A binder for the bacterial toxin CcdB faces a chemically mixed surface, where aliphatic and aromatic side chains lie among charges, amides and exposed backbone. Covering nonpolar groups is generally favorable, but stripping water from polar ones is costly unless they find new partners. All structures here are modelled, and each effect on binding is a computed judgment of the interface rather than a measurement.

Target sequence: MARYDFYRNADGNGYLLDVQSDLLEGLNTRVVIPLMPPQIAPVPGRRLNPTFAIDGKDHVMVTQFISAFTASELSDAEGNLSKHHDDIVAALDMLFQGF

Starting minibinder, 85 residues: SIFDIQLKSLEVSEKGGFLILKAVFETEDMRLEMTAKAKEKSRFFILSAKMESKVPDREVQREFAMLALHQLIQIVKEIKEARRN

Computed backbone of the complex, before any changes:
Amino acid sequence: MARYDFYRNADGNGYLLDVQSDLLEGLNTRVVIPLMPPQIAPVPGRRLNPTFAIDGKDHVMVTQFISAFTASELSDAEGNLSKHHDDIVAALDMLFQGF
Amino acid sequence: SIFDIQLKSLEVSEKGGFLILKAVFETEDMRLEMTAKAKEKSRFFILSAKMESKVPDREVQREFAMLALHQLIQIVKEIKEARRN
């Protein structure tokens, strides 16, 4: 599993985005952020909650719902969002620096 | 790179069935204050955070923040386990 891989959410609603730094690769958990359909996401903040298209459907990165999952809680990766690196790190900076 | 991260303070309270945690993590060069909300079966939720850093590299700051977050999530899990028993 690699940074910016995304996985189906176990309940079938959206995905989980792995945002864990490569320097923390040895931990038994991954830091993940929900990617939620707009219909069930909180009202997005401009930089905090970017939107990405996955399989033609918009998903909101709900950065403040950041969590940690074990590898056994994650399925096989569905894809990777590394092309969105700048937007993802901007959201993380918003979260940790103050929003 | 591995940080010598220290939990400097932890305040835990309850409001409306939620745990509210305010934690301060430090290294030699960085300090992160986080306030989080957690419910028995619901997601962990960051309410606010404030980073103070002598290190300008944002990637290093994010690495520290993620390590601190791992520790805070583990603390929440341990509190929840203790309350069920």

Each variant is made from, and compared with, the current lead, initially the starting design.

Is the H70S variant worth pursuing for binding?

Result: Not for binding, which is predicted to stay about the same. His70, on the binder's helix, hydrogen-bonds to target Gln20 and Thr29 and rests against Leu27, Thr29 and Val31. Serine only grazes those last three, suggesting that histidine's contacts bring little net benefit.

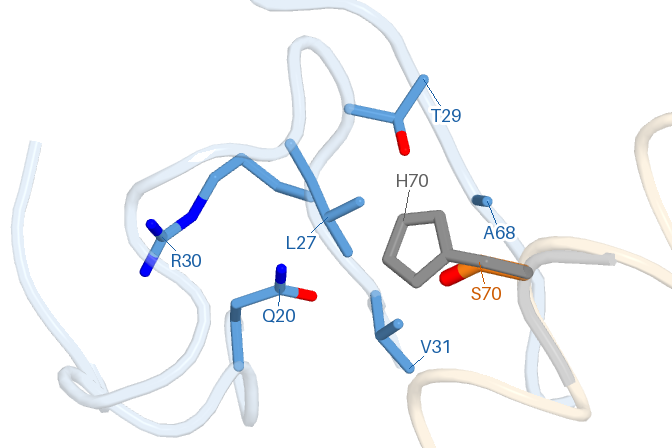
H70S is shown with the old side chain gray, the new one orange, and target residues, including Gln20, Leu27, Thr29 and Val31, blue. The close-ups each come from a single predicted structure, whose polar contacts are dashed; the text counts only contacts that most of the models share.

How does R43L+H70N alter the way the binder recognises the target?

Result: Predicted recognition is essentially unchanged. Binder loop position 43 makes no lasting contact as either arginine or leucine. Asn70 keeps the hydrogen bonds to target Gln20 and Thr29 but lacks the ring's packing, while binder Met66 picks up target Val31.

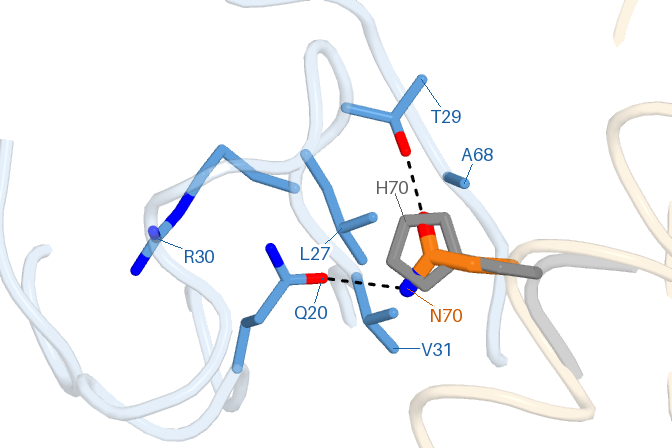
H70N is shown with target Gln20, Leu27, Thr29 and Val31.

Would the R62E variant hurt the binder's grip on the target?

Result: No, binding is expected to hold steady. Arg62 on the binder helix lies against target Val89 and Leu92 and forms a salt bridge with Asp93. Glutamate puts a like charge near Asp93 but pairs with target Arg3 in place of binder Glu59. New helix contacts with target Leu24 may help offset the losses.

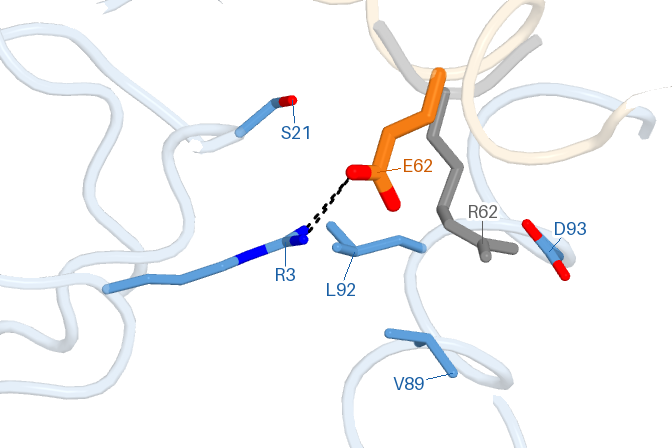
R62E is shown with target Arg3, Val89, Leu92 and Asp93.

Is Q61D worth pursuing for binding?

Result: No, it is predicted to bind worse. Gln61 on the binder helix hydrogen-bonds to target Gln97, whereas the shorter aspartate finds no steady partner. Binder Met51 and Arg58 also lose touch with Gln97, so glutamine may help organise this patch.

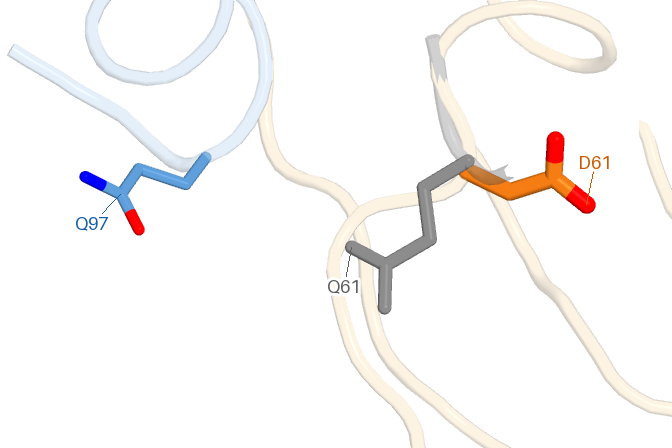
Q61D is shown with target Gln97.

How does M34R alter recognition of the target?

Result: Predicted recognition worsens sharply. Met34, on the binder's third strand, only brushes target Phe96, while arginine presses against it. The likely cost is a charge confined beside a hydrophobic patch, which the added contact cannot repay.

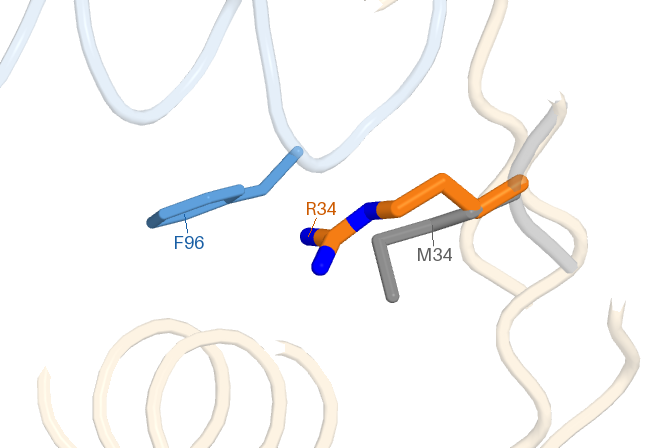
M34R is shown with target Phe96.

Would R62M hurt the binder's grip?

Result: Yes, it is predicted to weaken binding greatly. Methionine keeps target Leu92 and reaches Phe96, but gives up Val89 and the Asp93 salt bridge. Glutamate also loses that bridge without penalty, so this position may instead need a charged side chain able to pair with either target Asp93 or Arg3.

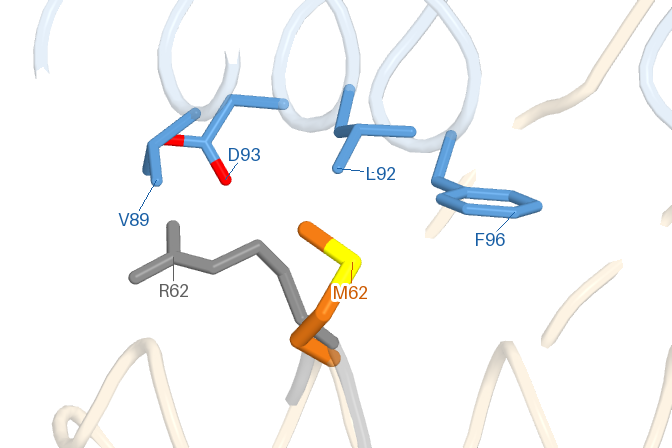
R62M is shown with target Val89, Leu92, Asp93 and Phe96.

Is the M51Y variant worth pursuing?

Result: No, modelled binding is weaker. Met51, on the binder's fourth strand, makes a backbone hydrogen bond with target Phe96 and leans on Gln97. Tyrosine touches both residues but loses the bond, perhaps because its ring pushes the backbones apart.

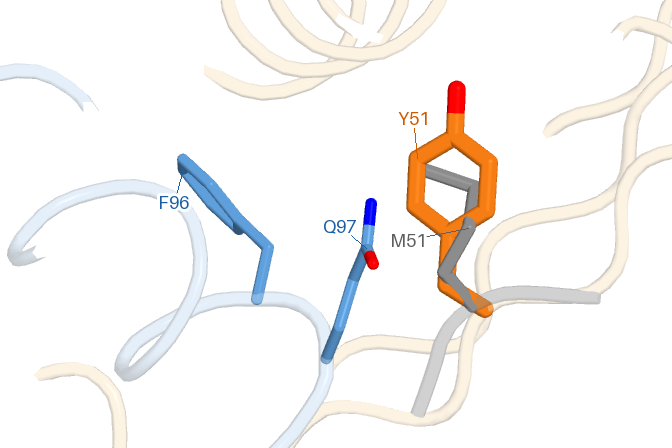
M51Y is shown with target Phe96 and Gln97.

How does H70M change the way the binder recognises CcdB?

Result: Predicted recognition improves, and this variant becomes the current lead. Methionine gives up the hydrogen bonds to target Gln20 and Thr29 while staying against Leu27 and Val31. Binder Met66 and Leu67 gain contacts with target Val31 and Leu24, respectively. Since the polar replacements bring no gain, a flexible hydrophobic chain seems the better match here.

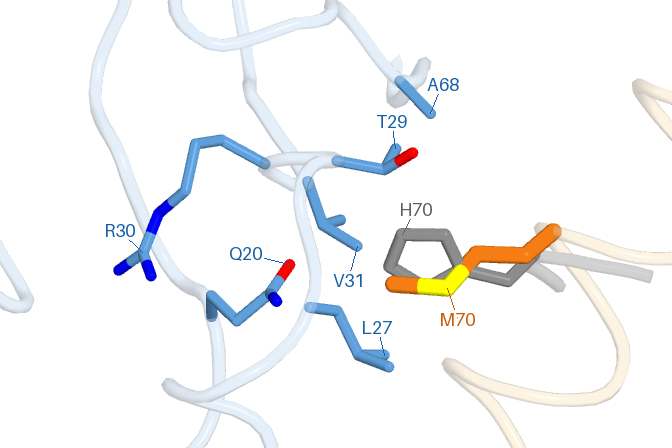
H70M is shown with target Gln20, Leu27, Thr29 and Val31.

Would A49L loosen the binder's hold?

Result: Yes, binding is expected to weaken. Ala49, on the binder's fourth strand, touches target Phe96 and makes a backbone hydrogen bond with Gly98. Leucine adds contact with target Leu95, but the bond moves to Phe99, suggesting that extra bulk disturbs the backbone pairing.

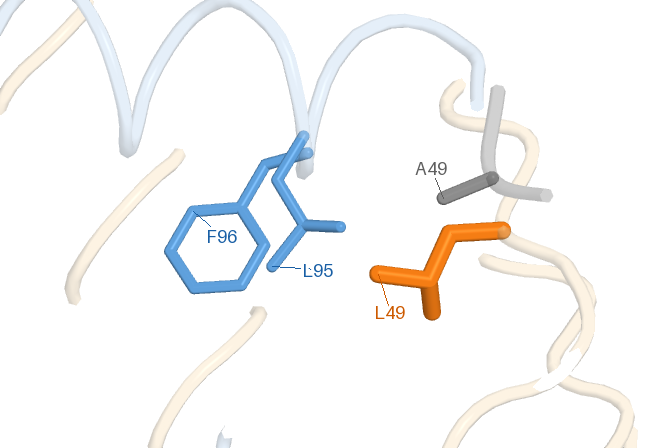
A49L is shown with target Leu95 and Phe96.

Is M66N worth pursuing for binding?

Result: No, it is predicted to bind far worse. Met66 reaches from the binder helix to target Val19, Gln20 and Val31. Asparagine retains only Val31, probably leaving a gap and an unpaired amide in a largely nonpolar site.

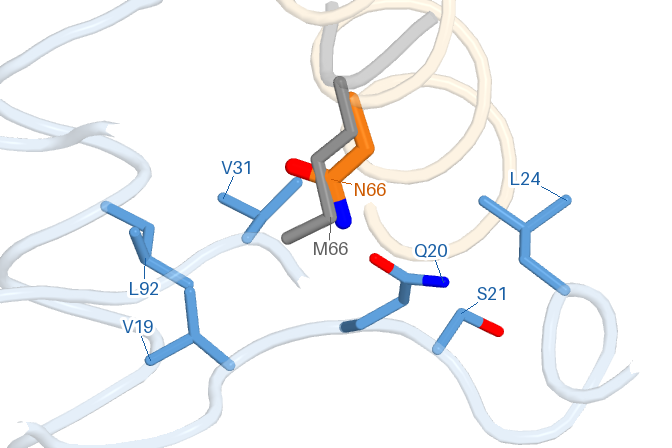
M66N is shown with target Val19, Gln20 and Val31.

How does L47E affect recognition?

Result: Computed recognition stays about the same. Leucine and glutamate on the binder's fourth strand both merely skim target Phe99, so this side chain apparently contributes little. Binder Arg43 gains contact with target Phe65, without evident benefit.

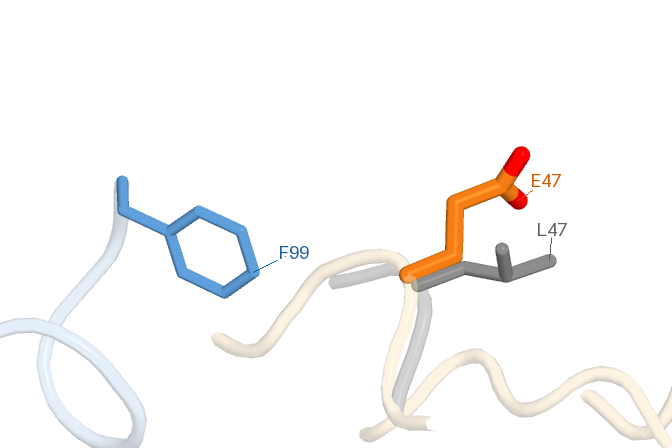
L47E is shown with target Phe99.

Would K37E+Q61R hurt the binder's grip?

Result: Yes, predicted binding weakens. Position 37, on the binder's third strand, has no stable target contact before or after. Arg61 keeps the hydrogen bond to target Gln97 and adds packing against it. These contacts do not explain the decline, and neither replacement can be blamed alone.

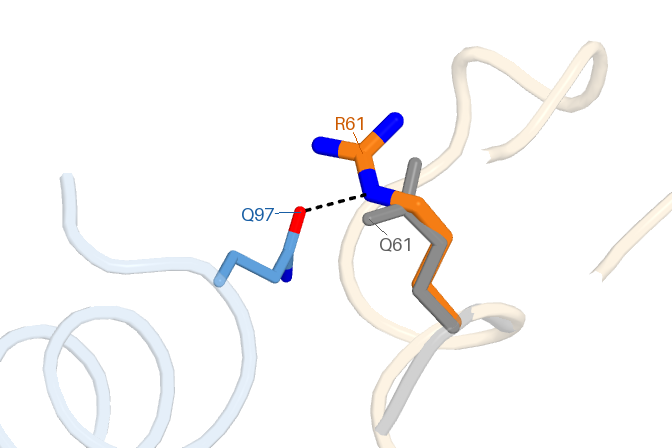
Q61R is shown with target Gln97.

Is the I73L variant worth pursuing?

Result: Not for binding, where the prediction hardly moves. Both isomers sit against target Ser67 and Ala68, so this position on the binder helix seems indifferent to where the side chain branches.

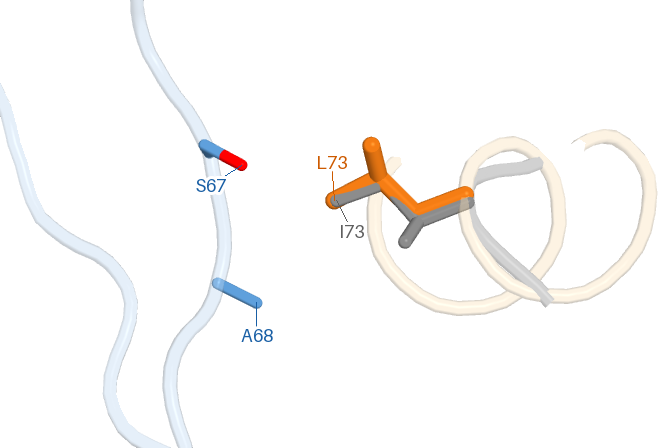
I73L is shown with target Ser67 and Ala68.

How does E63A alter recognition of the target?

Result: Modelled recognition improves, and E63A joins H70M in the current lead. Before the replacement, Glu63 on the binder helix contacts only target Leu23, whereas alanine meets both Leu23 and Leu24. Binder Phe3 also gains target Leu24, and binder Glu59 gains Leu23. Removing a long, charged side chain plausibly lets the binder settle onto these leucines.

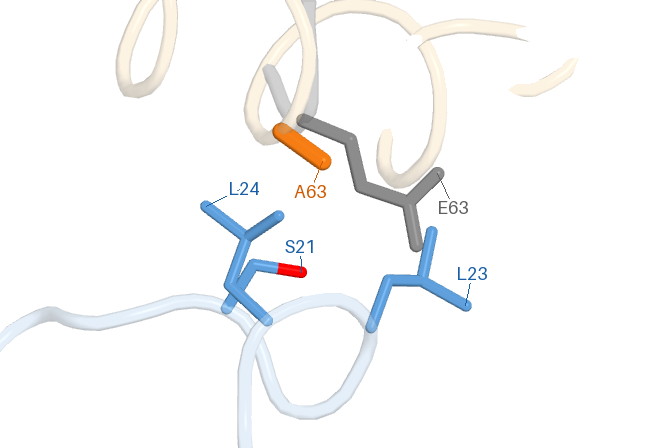
E63A is shown with target Ser21, Leu23 and Leu24.

Would R43Y+V60W weaken the binder's hold?

Result: No, binding is predicted to hold steady. In the binder loop, Tyr43 grazes target Asn9, where arginine has no steady partner. On the helix, Trp60 makes fuller contact with target Leu23 than valine does, but binder Phe3 loses target Leu24. Gains and losses may cancel.

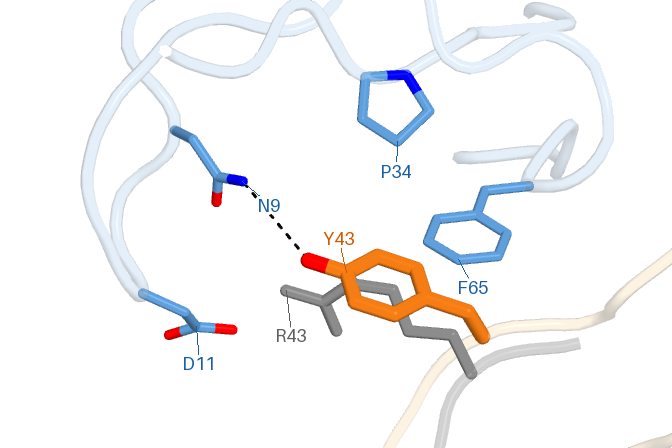
R43Y is shown with target Asn9, Asp11, Pro34 and Phe65.

Is M66W worth pursuing for binding?

Result: No, it is expected to bind worse. In the current lead, Met66 contacts target Val19, Gln20, Ser21, Leu24 and Val31. Tryptophan keeps these, adds Ile66, Leu92 and Phe96, and hydrogen-bonds to the Val19 backbone. Binder Glu59, however, loses its hydrogen bond to target Ser21. The contacts offer no clear explanation, though the rigid ring may crowd the site.

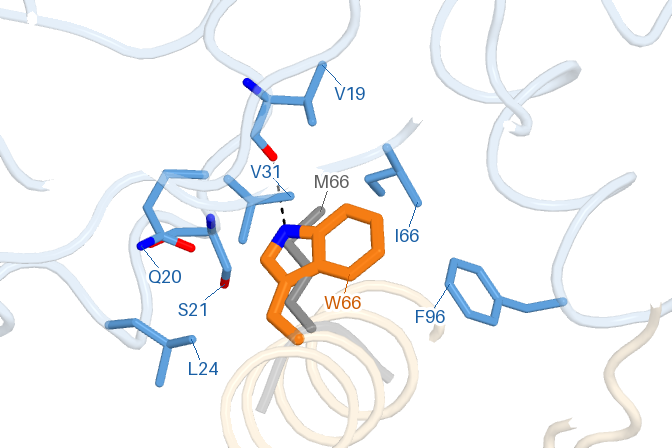
M66W is shown with target Val19, Ser21, Val31, Ile66 and Phe96.

How does A63F change recognition?

Result: Predicted recognition becomes much worse. Phenylalanine still meets target Leu23 and Leu24, but binder Phe3 loses Leu24, and binder Glu59 loses both Leu23 and its hydrogen bond to target Ser21. The ring probably props the surfaces apart, implying that alanine suits this position through its small size.

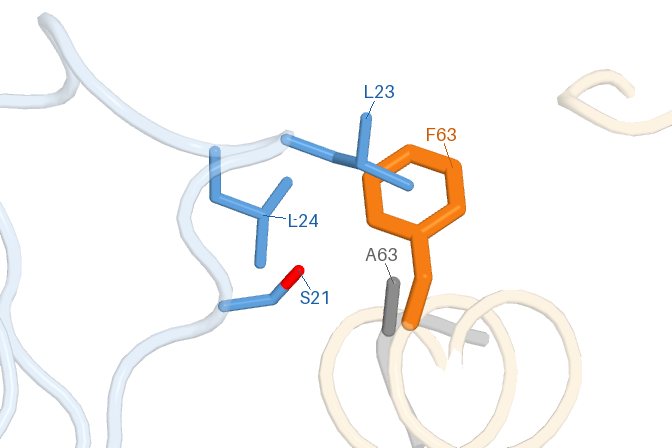
A63F is shown with target Ser21, Leu23 and Leu24.

Would F45P+I46N hurt the binder's grip?

Result: No, it is predicted to improve it, and both replacements join the current lead. Phe45 in the binder loop rests on target Gln64 and Phe65, which proline only brushes. On the adjoining strand, Asn46 contacts target Phe65, giving up isoleucine's backbone hydrogen bond to Gln64 and its packing against Ile66 and Leu95. Meanwhile, binder Arg43 gains a backbone hydrogen bond to target Ser67, contact with Phe69 and a salt bridge with Glu73. Proline and asparagine both favor turns and may reshape the loop, but their effects cannot be separated.

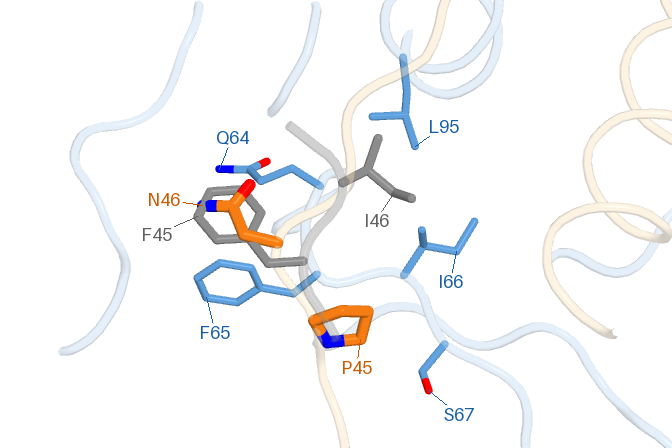
F45P+I46N is shown with target Gln64, Phe65, Ile66, Ser67 and Leu95.

The best design overall carries F45P+I46N+E63A+H70M. Its interface is confidently modelled, and it is predicted to bind far better than the start.

Final sequence: SIFDIQLKSLEVSEKGGFLILKAVFETEDMRLEMTAKAKEKSRFPNLSAKMESKVPDREVQRAFAMLALMQLIQIVKEIKEARRN

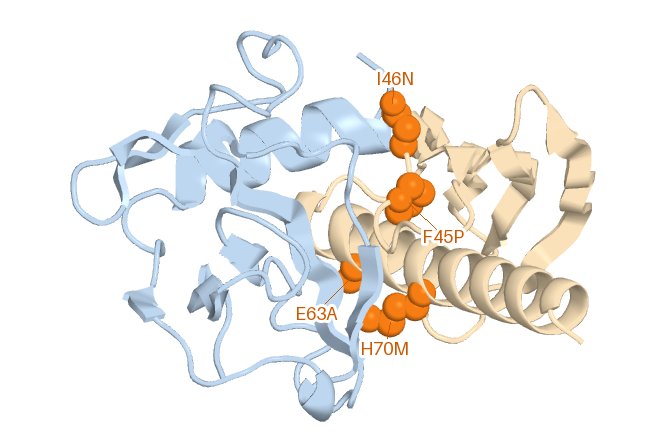
The final complex is shown with the target pale blue, the binder pale orange, and side chains that differ from the start as orange spheres.

Against CcdB, the predictions favor a binder helix with carefully sized nonpolar side chains: small Ala63 against target Leu23 and Leu24, flexible Met66 against target Val19 and Val31, and Met70 against target Leu27 and Val31. Either isoleucine or leucine serves at binder position 73. On the polar side, they favor binder Gln61 facing target Gln97, and a charged residue at 62 within reach of target Asp93 or Arg3.

Along the binder's fourth strand, the favored arrangement pairs the backbones of Leu47, Ala49 and Met51 with target Gln64, Gly98 and Phe96, respectively. With Pro45 and Asn46 together, binder Arg43 reaches target Glu73, and binder Phe44 lies against target Leu16, Pro34, Phe65 and Phe69. The predictions argue against extra bulk at binder positions 49, 51, 63 and 66, and against arginine at 34, aspartate at 61, methionine at 62 and asparagine at 66. Fit and chemical match appear to matter more than added contact.